# Designing a minibinder against a T9SS type A sorting domain

The surface covered by this binder was a patch of β-sheet and its neighbouring loops on a bacterial T9SS type A sorting domain-containing protein. It offered aromatic and aliphatic side chains, bordered by serines and positively charged residues. The binder was a helical miniprotein of 91 residues.

Target sequence: MYAGGESDSSLHASYLLEVGERLSLIPTEFEVSPPWPNPFNPSTAIQIALPEQAKLTVAVYDLLGRQVTRLVSDENRQAGYHRLVWNATGHASGVYFVRVTAGPHSSVKKVMLLK

Starting binder: SEEDLELISEREGRELLAELERELRRLIAEGASIEALQRVQRKFERLADRFFDAMEDGDISPSTRANFVRMANRAMDLKDEAQAVIARRAR

A model of the two together, with the target as the first chain:
């Protein structure tokens, strides 16, 4: 239950609306957050800022350039913020690359799995 | 443009990577602005992304794929080096 109406309990109603709108605001540009944790075991997360609806692909590659996982495969996603988690249980310790493709935008992040 | 549609070759990739590395070294030596370092960071990331585009070509050999990933890894390492400089400047 969010703050009770117009009272000054924890948050003013207009403040709650403004904070919620800012947290859910449509990003102005495509961005992929640094993966965290990094190094990681066994899971790491990224946040993807989509300024507009796009087909999203998120794939993970090893140091031989082989795709080892597809977290998202050509999936239509609305503008906004999207959080994705990679659970690398079953993969060997080492360097991996997380590549994000969203319409005309793409980004690659380097992560280190330390079991 | 035609460049936007072409996959990068190994030779082009090595040349651009070397050029960007030289640019980074120059910027560090000159005490360049955070903004200049951030521009180079974006160039490294875009170059690494082009290497991943080239790896998506189904006709390349395993050795060529390995070369592209090594270049991508180097580009990302240099991007991280730039970030370390930026972090020191921001303190």
């Amino acid at each position: 239950m969010y703050a009770g109406g117009e009272s000054d309990s924890s948050l003013h109603a207009s403040y709650l609306l403004e904070v919620g709108e800012r947290l859910s605001l449509i990003p102005t540009e495509f961005e992929v957050s640094p993966p965290w944790p990094n190094p990681f075991n066994p899971s790491t997360a990224i946040q993807i800022a989509l300024p507009e609806q796009a087909k999203l692909t998120v794939a993970v590659y090893d140091l031989l350039g082989r795709q080892v996982t597809r977290l998202v495969s050509d999936e239509n996603r609305q503008a906004g913020y999207h959080r994705l988690v990679w659970n690398a249980t079953g993969h060997a310790s080492g360097v991996y690359f997380v590549r994000v493709t969203a319409g005309p935008h793409s980004s690659v992040k380097k992560v280190m799995l330390l079991k | 443009s035609e460049e936007d549609l072409e996959l990068i070759s190994e030779r082009e990739g090595r040349e651009l990577l070397a050029e960007l590395e030289r640019e980074l070294r120059r910027l560090i030596a000159e005490g360049a602005s955070i903004e200049a370092l951030q521009r180079v960071q974006r160039k490294f990331e875009r170059l690494a992304d082009r290497f991943f585009d080239a790896m998506e070509d189904g006709d390349i050999s395993p050795s060529t794929r390995a070369n592209f990933v090594r270049m991508a890894n180097r580009a990302m390492d240099l991007k991280d080096e730039a970030q370390a400089v930026i972090a020191r400047r921001a303190r």

Binder helix 3 laid F52 against target Y61, F97, R99 and V108, with acidic residues reaching target R99 and K109. Binder helix 4 ran from the target's L63–G65 loop across F97 to V108, K109 and K110.

All structures and binding effects described here were predicted by computer, not measured at the bench. Each variant was made from, and compared with, the best design so far, called the baseline. Mutations always refer to the binder.

## 1. P62D + M76D

Both positions lay on helix 4. P62 had no lasting target contact, while M76 rested against target V108 and K109.

Computed binding went up, and this variant became the baseline. D62 made no steady contact, but D76 formed a salt bridge with target K110. Binder M55 and E56 settled against target Y61, while binder E45 lost its links to target S107 and K109. An acid plausibly suited the lysine-bearing strand, although the mutations were not tested separately.

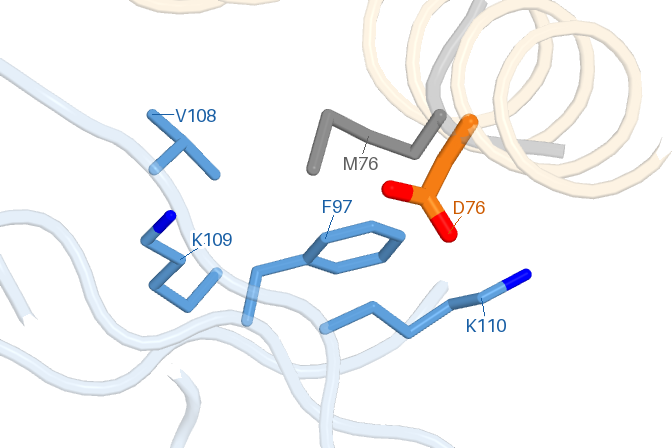
M76D beside target F97, V108, K109 and K110, with the old side chain gray, the new one orange and target residues blue. Dashes in these pictures mark polar contacts in a single prediction; some don't hold up in repeat predictions, and the text doesn't count them.

## 2. E56F + V69I

On helix 3, E56 hydrogen-bonded to target Y61 and paired with target R99. On helix 4, V69 touched target L63, G65 and F97.

The modelled interface deteriorated sharply, and the baseline stayed. The binder could not be placed reliably, so no new contacts could be read. Losing the glutamate's polar interactions was one possible cause.

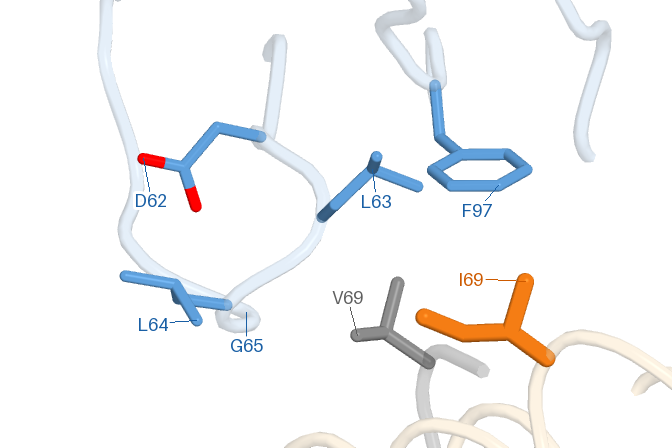
V69I with target F97 and the D62–G65 loop.

## 3. R65E + N73L

On helix 4, R65 lay against target G65, while N73 touched target F97 and hydrogen-bonded to target K110.

Computed binding fell steeply, and the pair was dropped. No trustworthy arrangement of the complex emerged. Leucine cannot make asparagine's side-chain hydrogen bonds, but the charge reversal at position 65 could equally have been responsible.

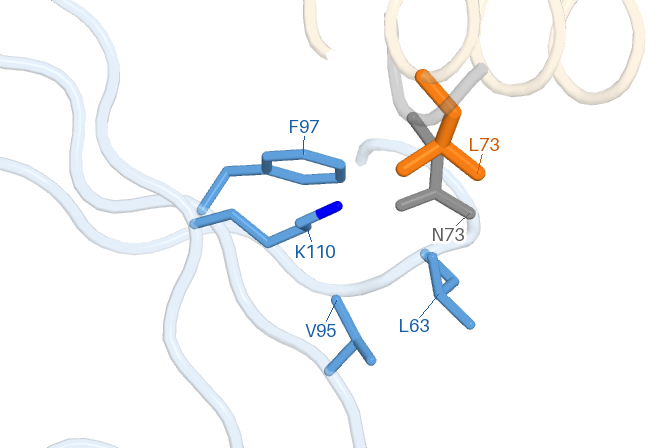
N73L with target L63, V95, F97 and K110.

## 4. Q83I + A87R

Q83 and A87 sat toward the end of helix 4, neither in steady contact with the target.

The modelled interaction got stronger, making this the new baseline. R87 formed a salt bridge with target E31, while I83 stayed out of contact. The binder shifted: its D62 paired with target R66, its E45 met target H105 and the S106 backbone, and its F52 left target F97. The added charge pairs may have anchored the edges of the interface, though neither mutation could be credited alone.

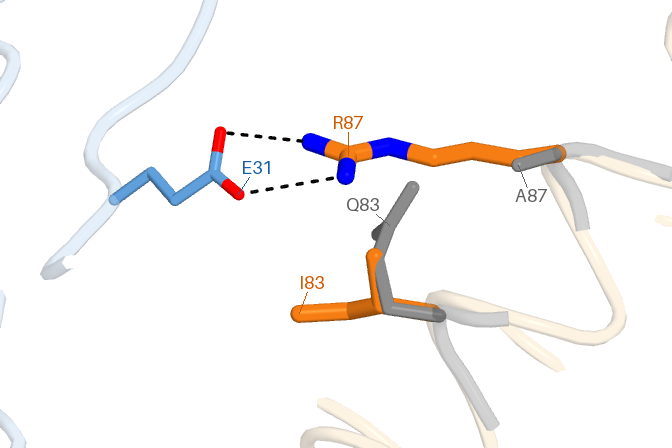
A87R and Q83I with target E31, the old binder laid onto the new pose.

## 5. Q41K + A48I

Neither Q41 nor A48, both on helix 3, had a regular partner on the target.

Computed binding was essentially unchanged, so the baseline was retained. K41 formed a salt bridge with target E29 and I48 touched target S106, but binder E45 lost its hydrogen bond to the S106 backbone. The gains and the loss may have cancelled; exposed salt bridges also often contribute little, because water competes for their charges.

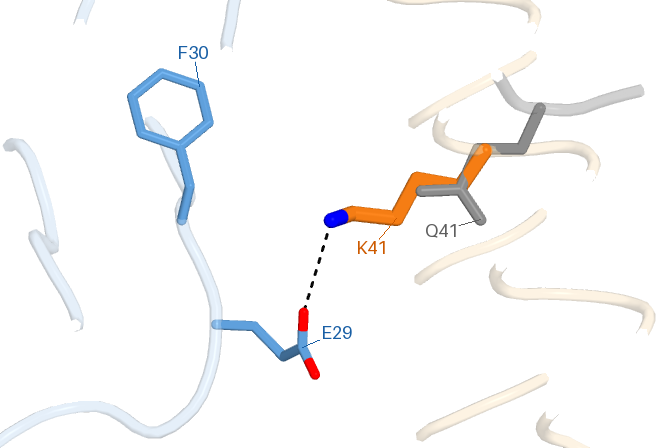
Q41K with target E29 and F30.

## 6. F51Y + V69I

F51 on helix 3 made no sustained target contact, and V69 sat against target G65 and F97.

The modelled interface held level, and neither mutation was kept. Y51 found no partner. I69 additionally reached target Y61, while binder N73 lost a hydrogen bond to the target V108 backbone. Isoleucine appeared tolerable here, pointing toward E56F as the problem in variant 2, although that had a different baseline.

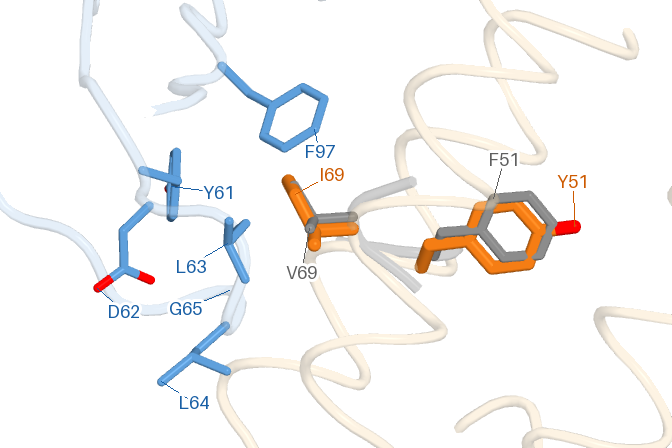
V69I and F51Y with target Y61, the D62–G65 loop and F97.

## 7. A48I + D49N

A48 had no steady contact. Its helix 3 neighbour D49 formed a salt bridge with target R99 and a hydrogen bond with target S106.

The modelled interaction remained about as strong, leaving the baseline in place. In a shifted pose, I48 touched target V108, and N49 hydrogen-bonded to S106 and, through its own backbone, to R99. Binder D53 gained a salt bridge with R99, perhaps compensating for the missing charge.

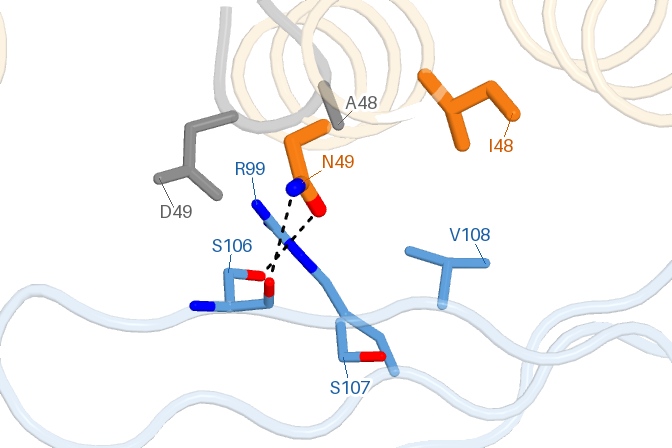
D49N and A48I with target R99, S106, S107 and V108.

## 8. F52I + K79R

The F52 ring nestled against target Y61, R99 and V108. K79, on helix 4, hydrogen-bonded to the backbone of target S106.

Computed binding went down a long way, and the variant was discarded. I52 touched target F97, R99 and V108 but no longer Y61, and R79 had no stable partner. The binder moved, breaking its D62 salt bridge with target R66. Either the lost ring or the lost lysine bond could have unsettled it.

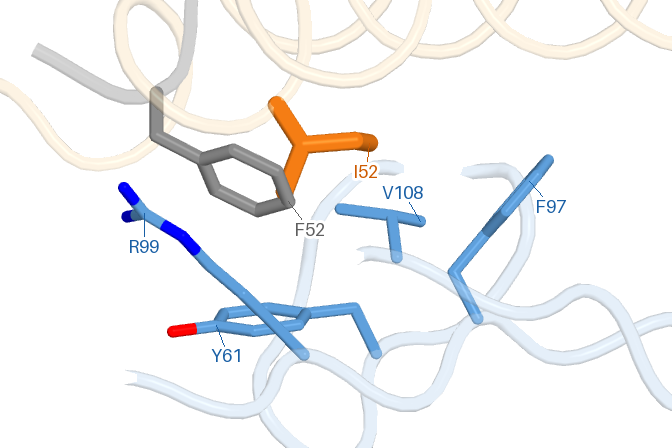
F52I among target Y61, F97, R99 and V108.

## 9. E45F + R87Y

E45, on helix 3, touched target H105 and hydrogen-bonded to the target S106 backbone. R87 paired with target E31.

The modelled interaction became much weaker, so the baseline stood. F45 lay against target S107, Y87 made no steady contact, and binder D76 lost its hold on S107. Both aromatics removed polar interactions that the new packing apparently could not replace.

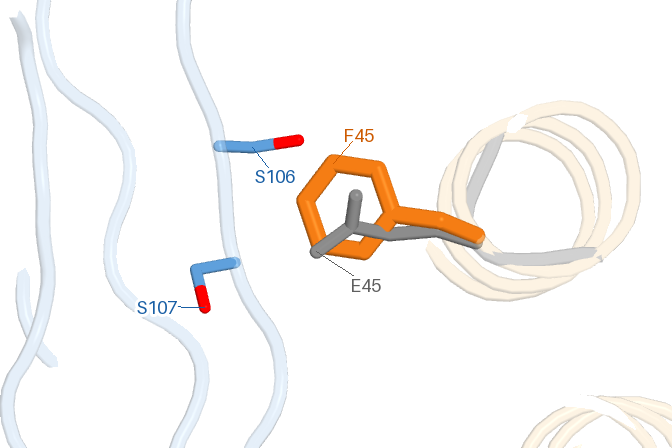
E45F with target S106 and S107, the old binder laid onto the new pose.

## 10. E6D + D49N

E6, on helix 1, had no lasting target contact, whereas D49 engaged target R99 and S106.

There was no appreciable change in computed binding, and the baseline continued. D6 remained unengaged, and N49 hydrogen-bonded to both R99 and S106. Together with variant 7, this suggested that hydrogen bonding could suffice at position 49 without a negative charge.

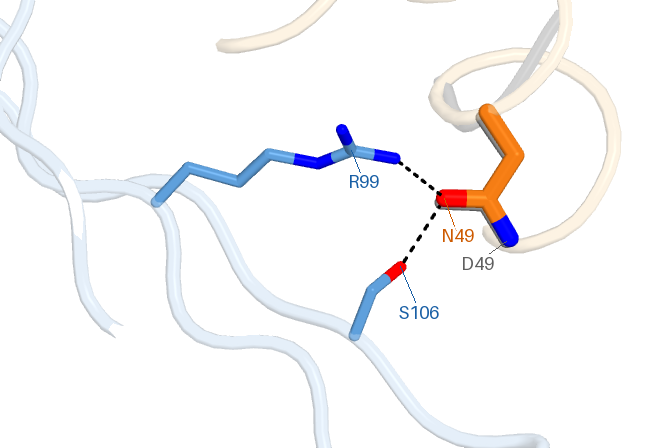
D49N with target R99 and S106.

## 11. D49N + F52L

D49 and F52, a helical turn apart, both contacted target R99. D49 also bonded to target S106, and F52 leaned on target Y61 and V108.

The modelled interface deteriorated greatly, and the pair was set aside. L52 kept R99 and V108 but lost Y61, the binder shifted, and N49 only grazed the target. Since D49N had been tolerated twice, F52L was the likelier cause, perhaps because leucine lacks a broad, flat face.

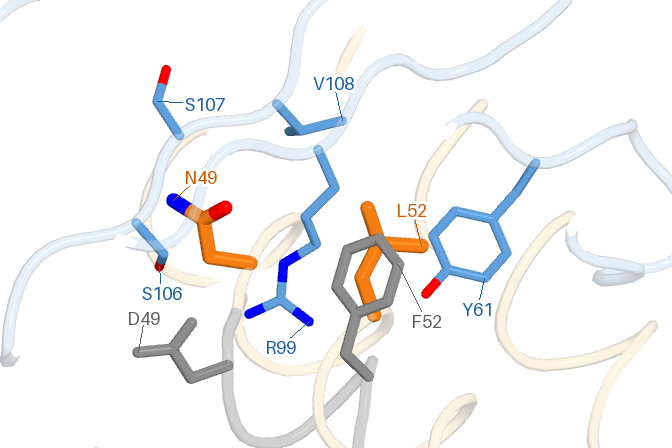
F52L and D49N with target Y61, R99 and S106–V108.

## 12. F52W + D62E

F52 occupied the patch formed by target Y61, R99 and V108, while D62 paired with target R66.

Computed binding went down, and neither mutation was carried forward. W52 kept those partners and added target F97, but E62 merely brushed target L64. The pose changed, and binder E45 lost target H105 and S106. The bulkier ring or the longer acid may have disturbed the fit, despite each preserving its chemical class.

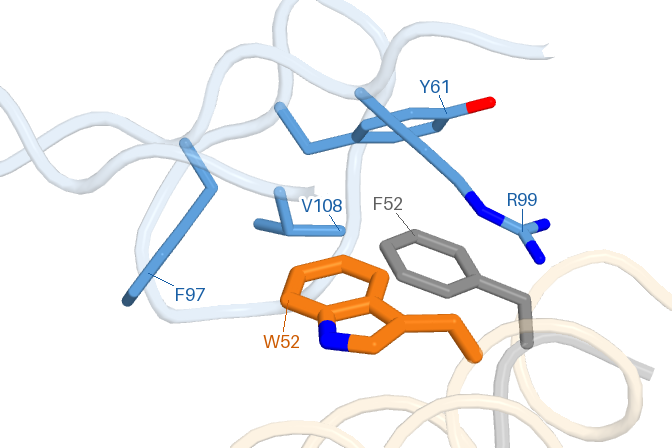
F52W among target Y61, F97, R99 and V108.

## 13. M55Y + R87F

M55, on helix 3, rested on target Y61 and G65. R87 supplied the salt bridge to target E31.

The modelled interaction got far weaker, and the baseline was kept. No dependable pose was found. Phenylalanine could not have preserved the salt bridge, and tyrosine might have crowded the target loop, but there were no contacts to settle the cause.

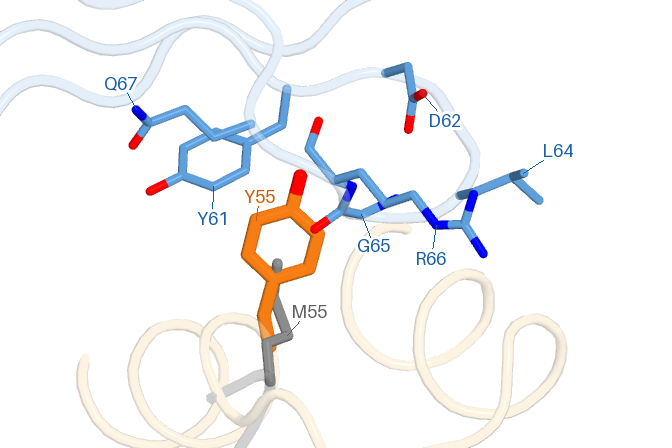
M55Y with target Y61, G65 and R66, the variant laid onto the earlier design's pose.

## 14. L5R + I34V

L5 on helix 1 and I34 on helix 3 both lacked steady target contacts.

Computed binding stayed about the same, and the baseline did not change. Neither R5 nor V34 engaged the target, which probably explained the indifference.

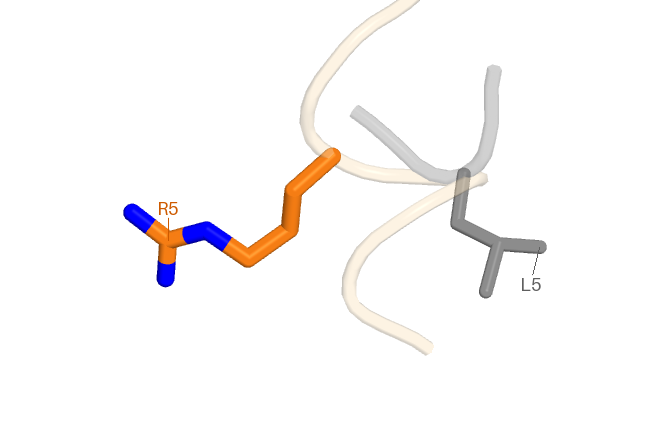
L5R, the old binder laid onto the new pose, with no target residue near enough to draw.

## 15. D49T + M55Y

D49 bonded to target R99 and S106, and M55 lay against target Y61 and G65.

A large drop in computed binding ruled this variant out. T49 scarcely reached S106 and lost R99. Y55 kept methionine's partners and added a hydrogen bond to the G65 backbone, but binder E45 lost its contacts and binder R65 left target L64. Threonine may have had too little reach; the rigid tyrosine, shared with variant 13, was also suspect.

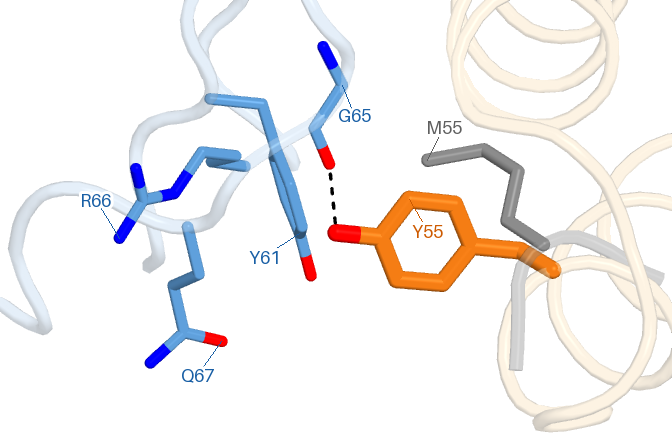
M55Y with target Y61, G65, R66 and Q67.

## 16. K79R + D80N

On helix 4, K79 hydrogen-bonded to the target S106 backbone, and D80 formed a salt bridge with target K109.

The modelled interface deteriorated severely, and the baseline remained. In the shifted complex, N80 had no regular partner and R79 sat near the similarly charged K109. Trading attraction for repulsion was a plausible cause, though the two mutations' shares were unknown.

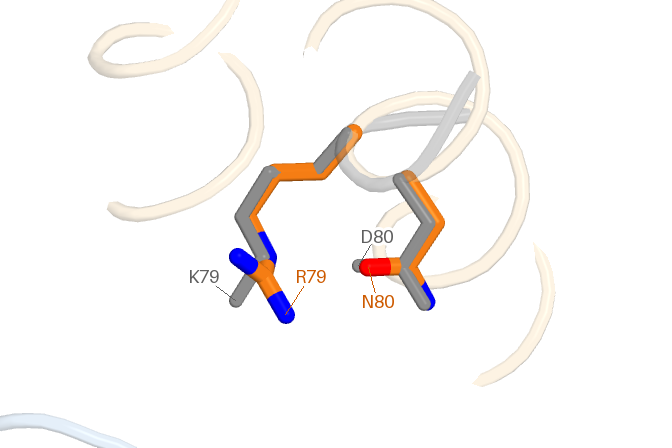
K79R and D80N, the old binder laid onto the new pose, with no target residue near enough to draw.

## 17. D76M + I83Q

These mutations restored two starting residues. In the baseline, D76 lay against target S107 and V108, hydrogen-bonded to S107 and the V108 backbone, and paired with target K109. I83 had no steady contact.

Computed binding went down heavily, and the reversions were rejected. M76 touched target F97 and V108, Q83 stayed unengaged, and the binder shifted. Losing the aspartate's polar network was the most direct explanation, although an indirect effect of position 83 remained possible.

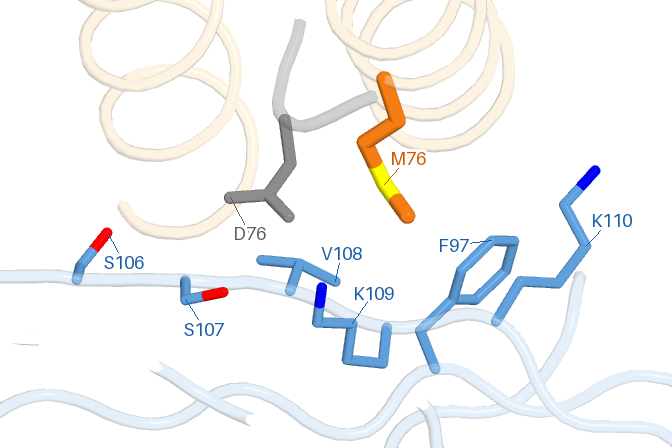
D76M with target F97 and S106–K110.

## The best design and what the target wants

Variant 4 was the best overall. It carried P62D + M76D + Q83I + A87R, with a confidently modelled interface and computed binding far above that of the starting design.

Final binder: SEEDLELISEREGRELLAELERELRRLIAEGASIEALQRVQRKFERLADRFFDAMEDGDISDSTRANFVRMANRADDLKDEAIAVIRRRAR

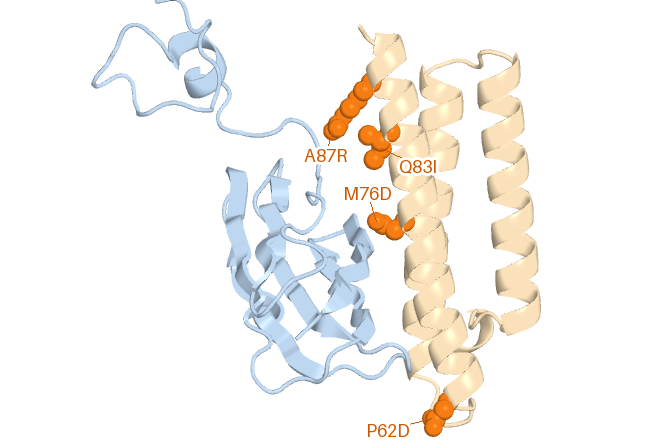
The final complex, with the target pale blue, the binder pale orange and side chains that differ from the start as orange spheres.

At the centre, the predictions favoured phenylalanine at binder position 52, against target Y61, R99 and V108. Beside it, they favoured methionine at 55 and accepted valine or isoleucine at 69, both positions covering target G65.

Around that core, they favoured complementary charges: binder D76 and D80 facing target K109, binder D62 facing target R66, and binder R87 facing target E31. Binder E45, N73 and K79 supplied hydrogen bonds to the target's strand backbone, and position 49 accepted aspartate or asparagine for bonding to target R99 and S106.

Because mutations came in pairs, individual warnings remained tentative. The predictions disfavoured variants that resized F52, placed aromatics at binder positions 45, 55, 56 or 87, put threonine at 49 or arginine at 79, combined R65E with N73L, or removed the acids facing target K109.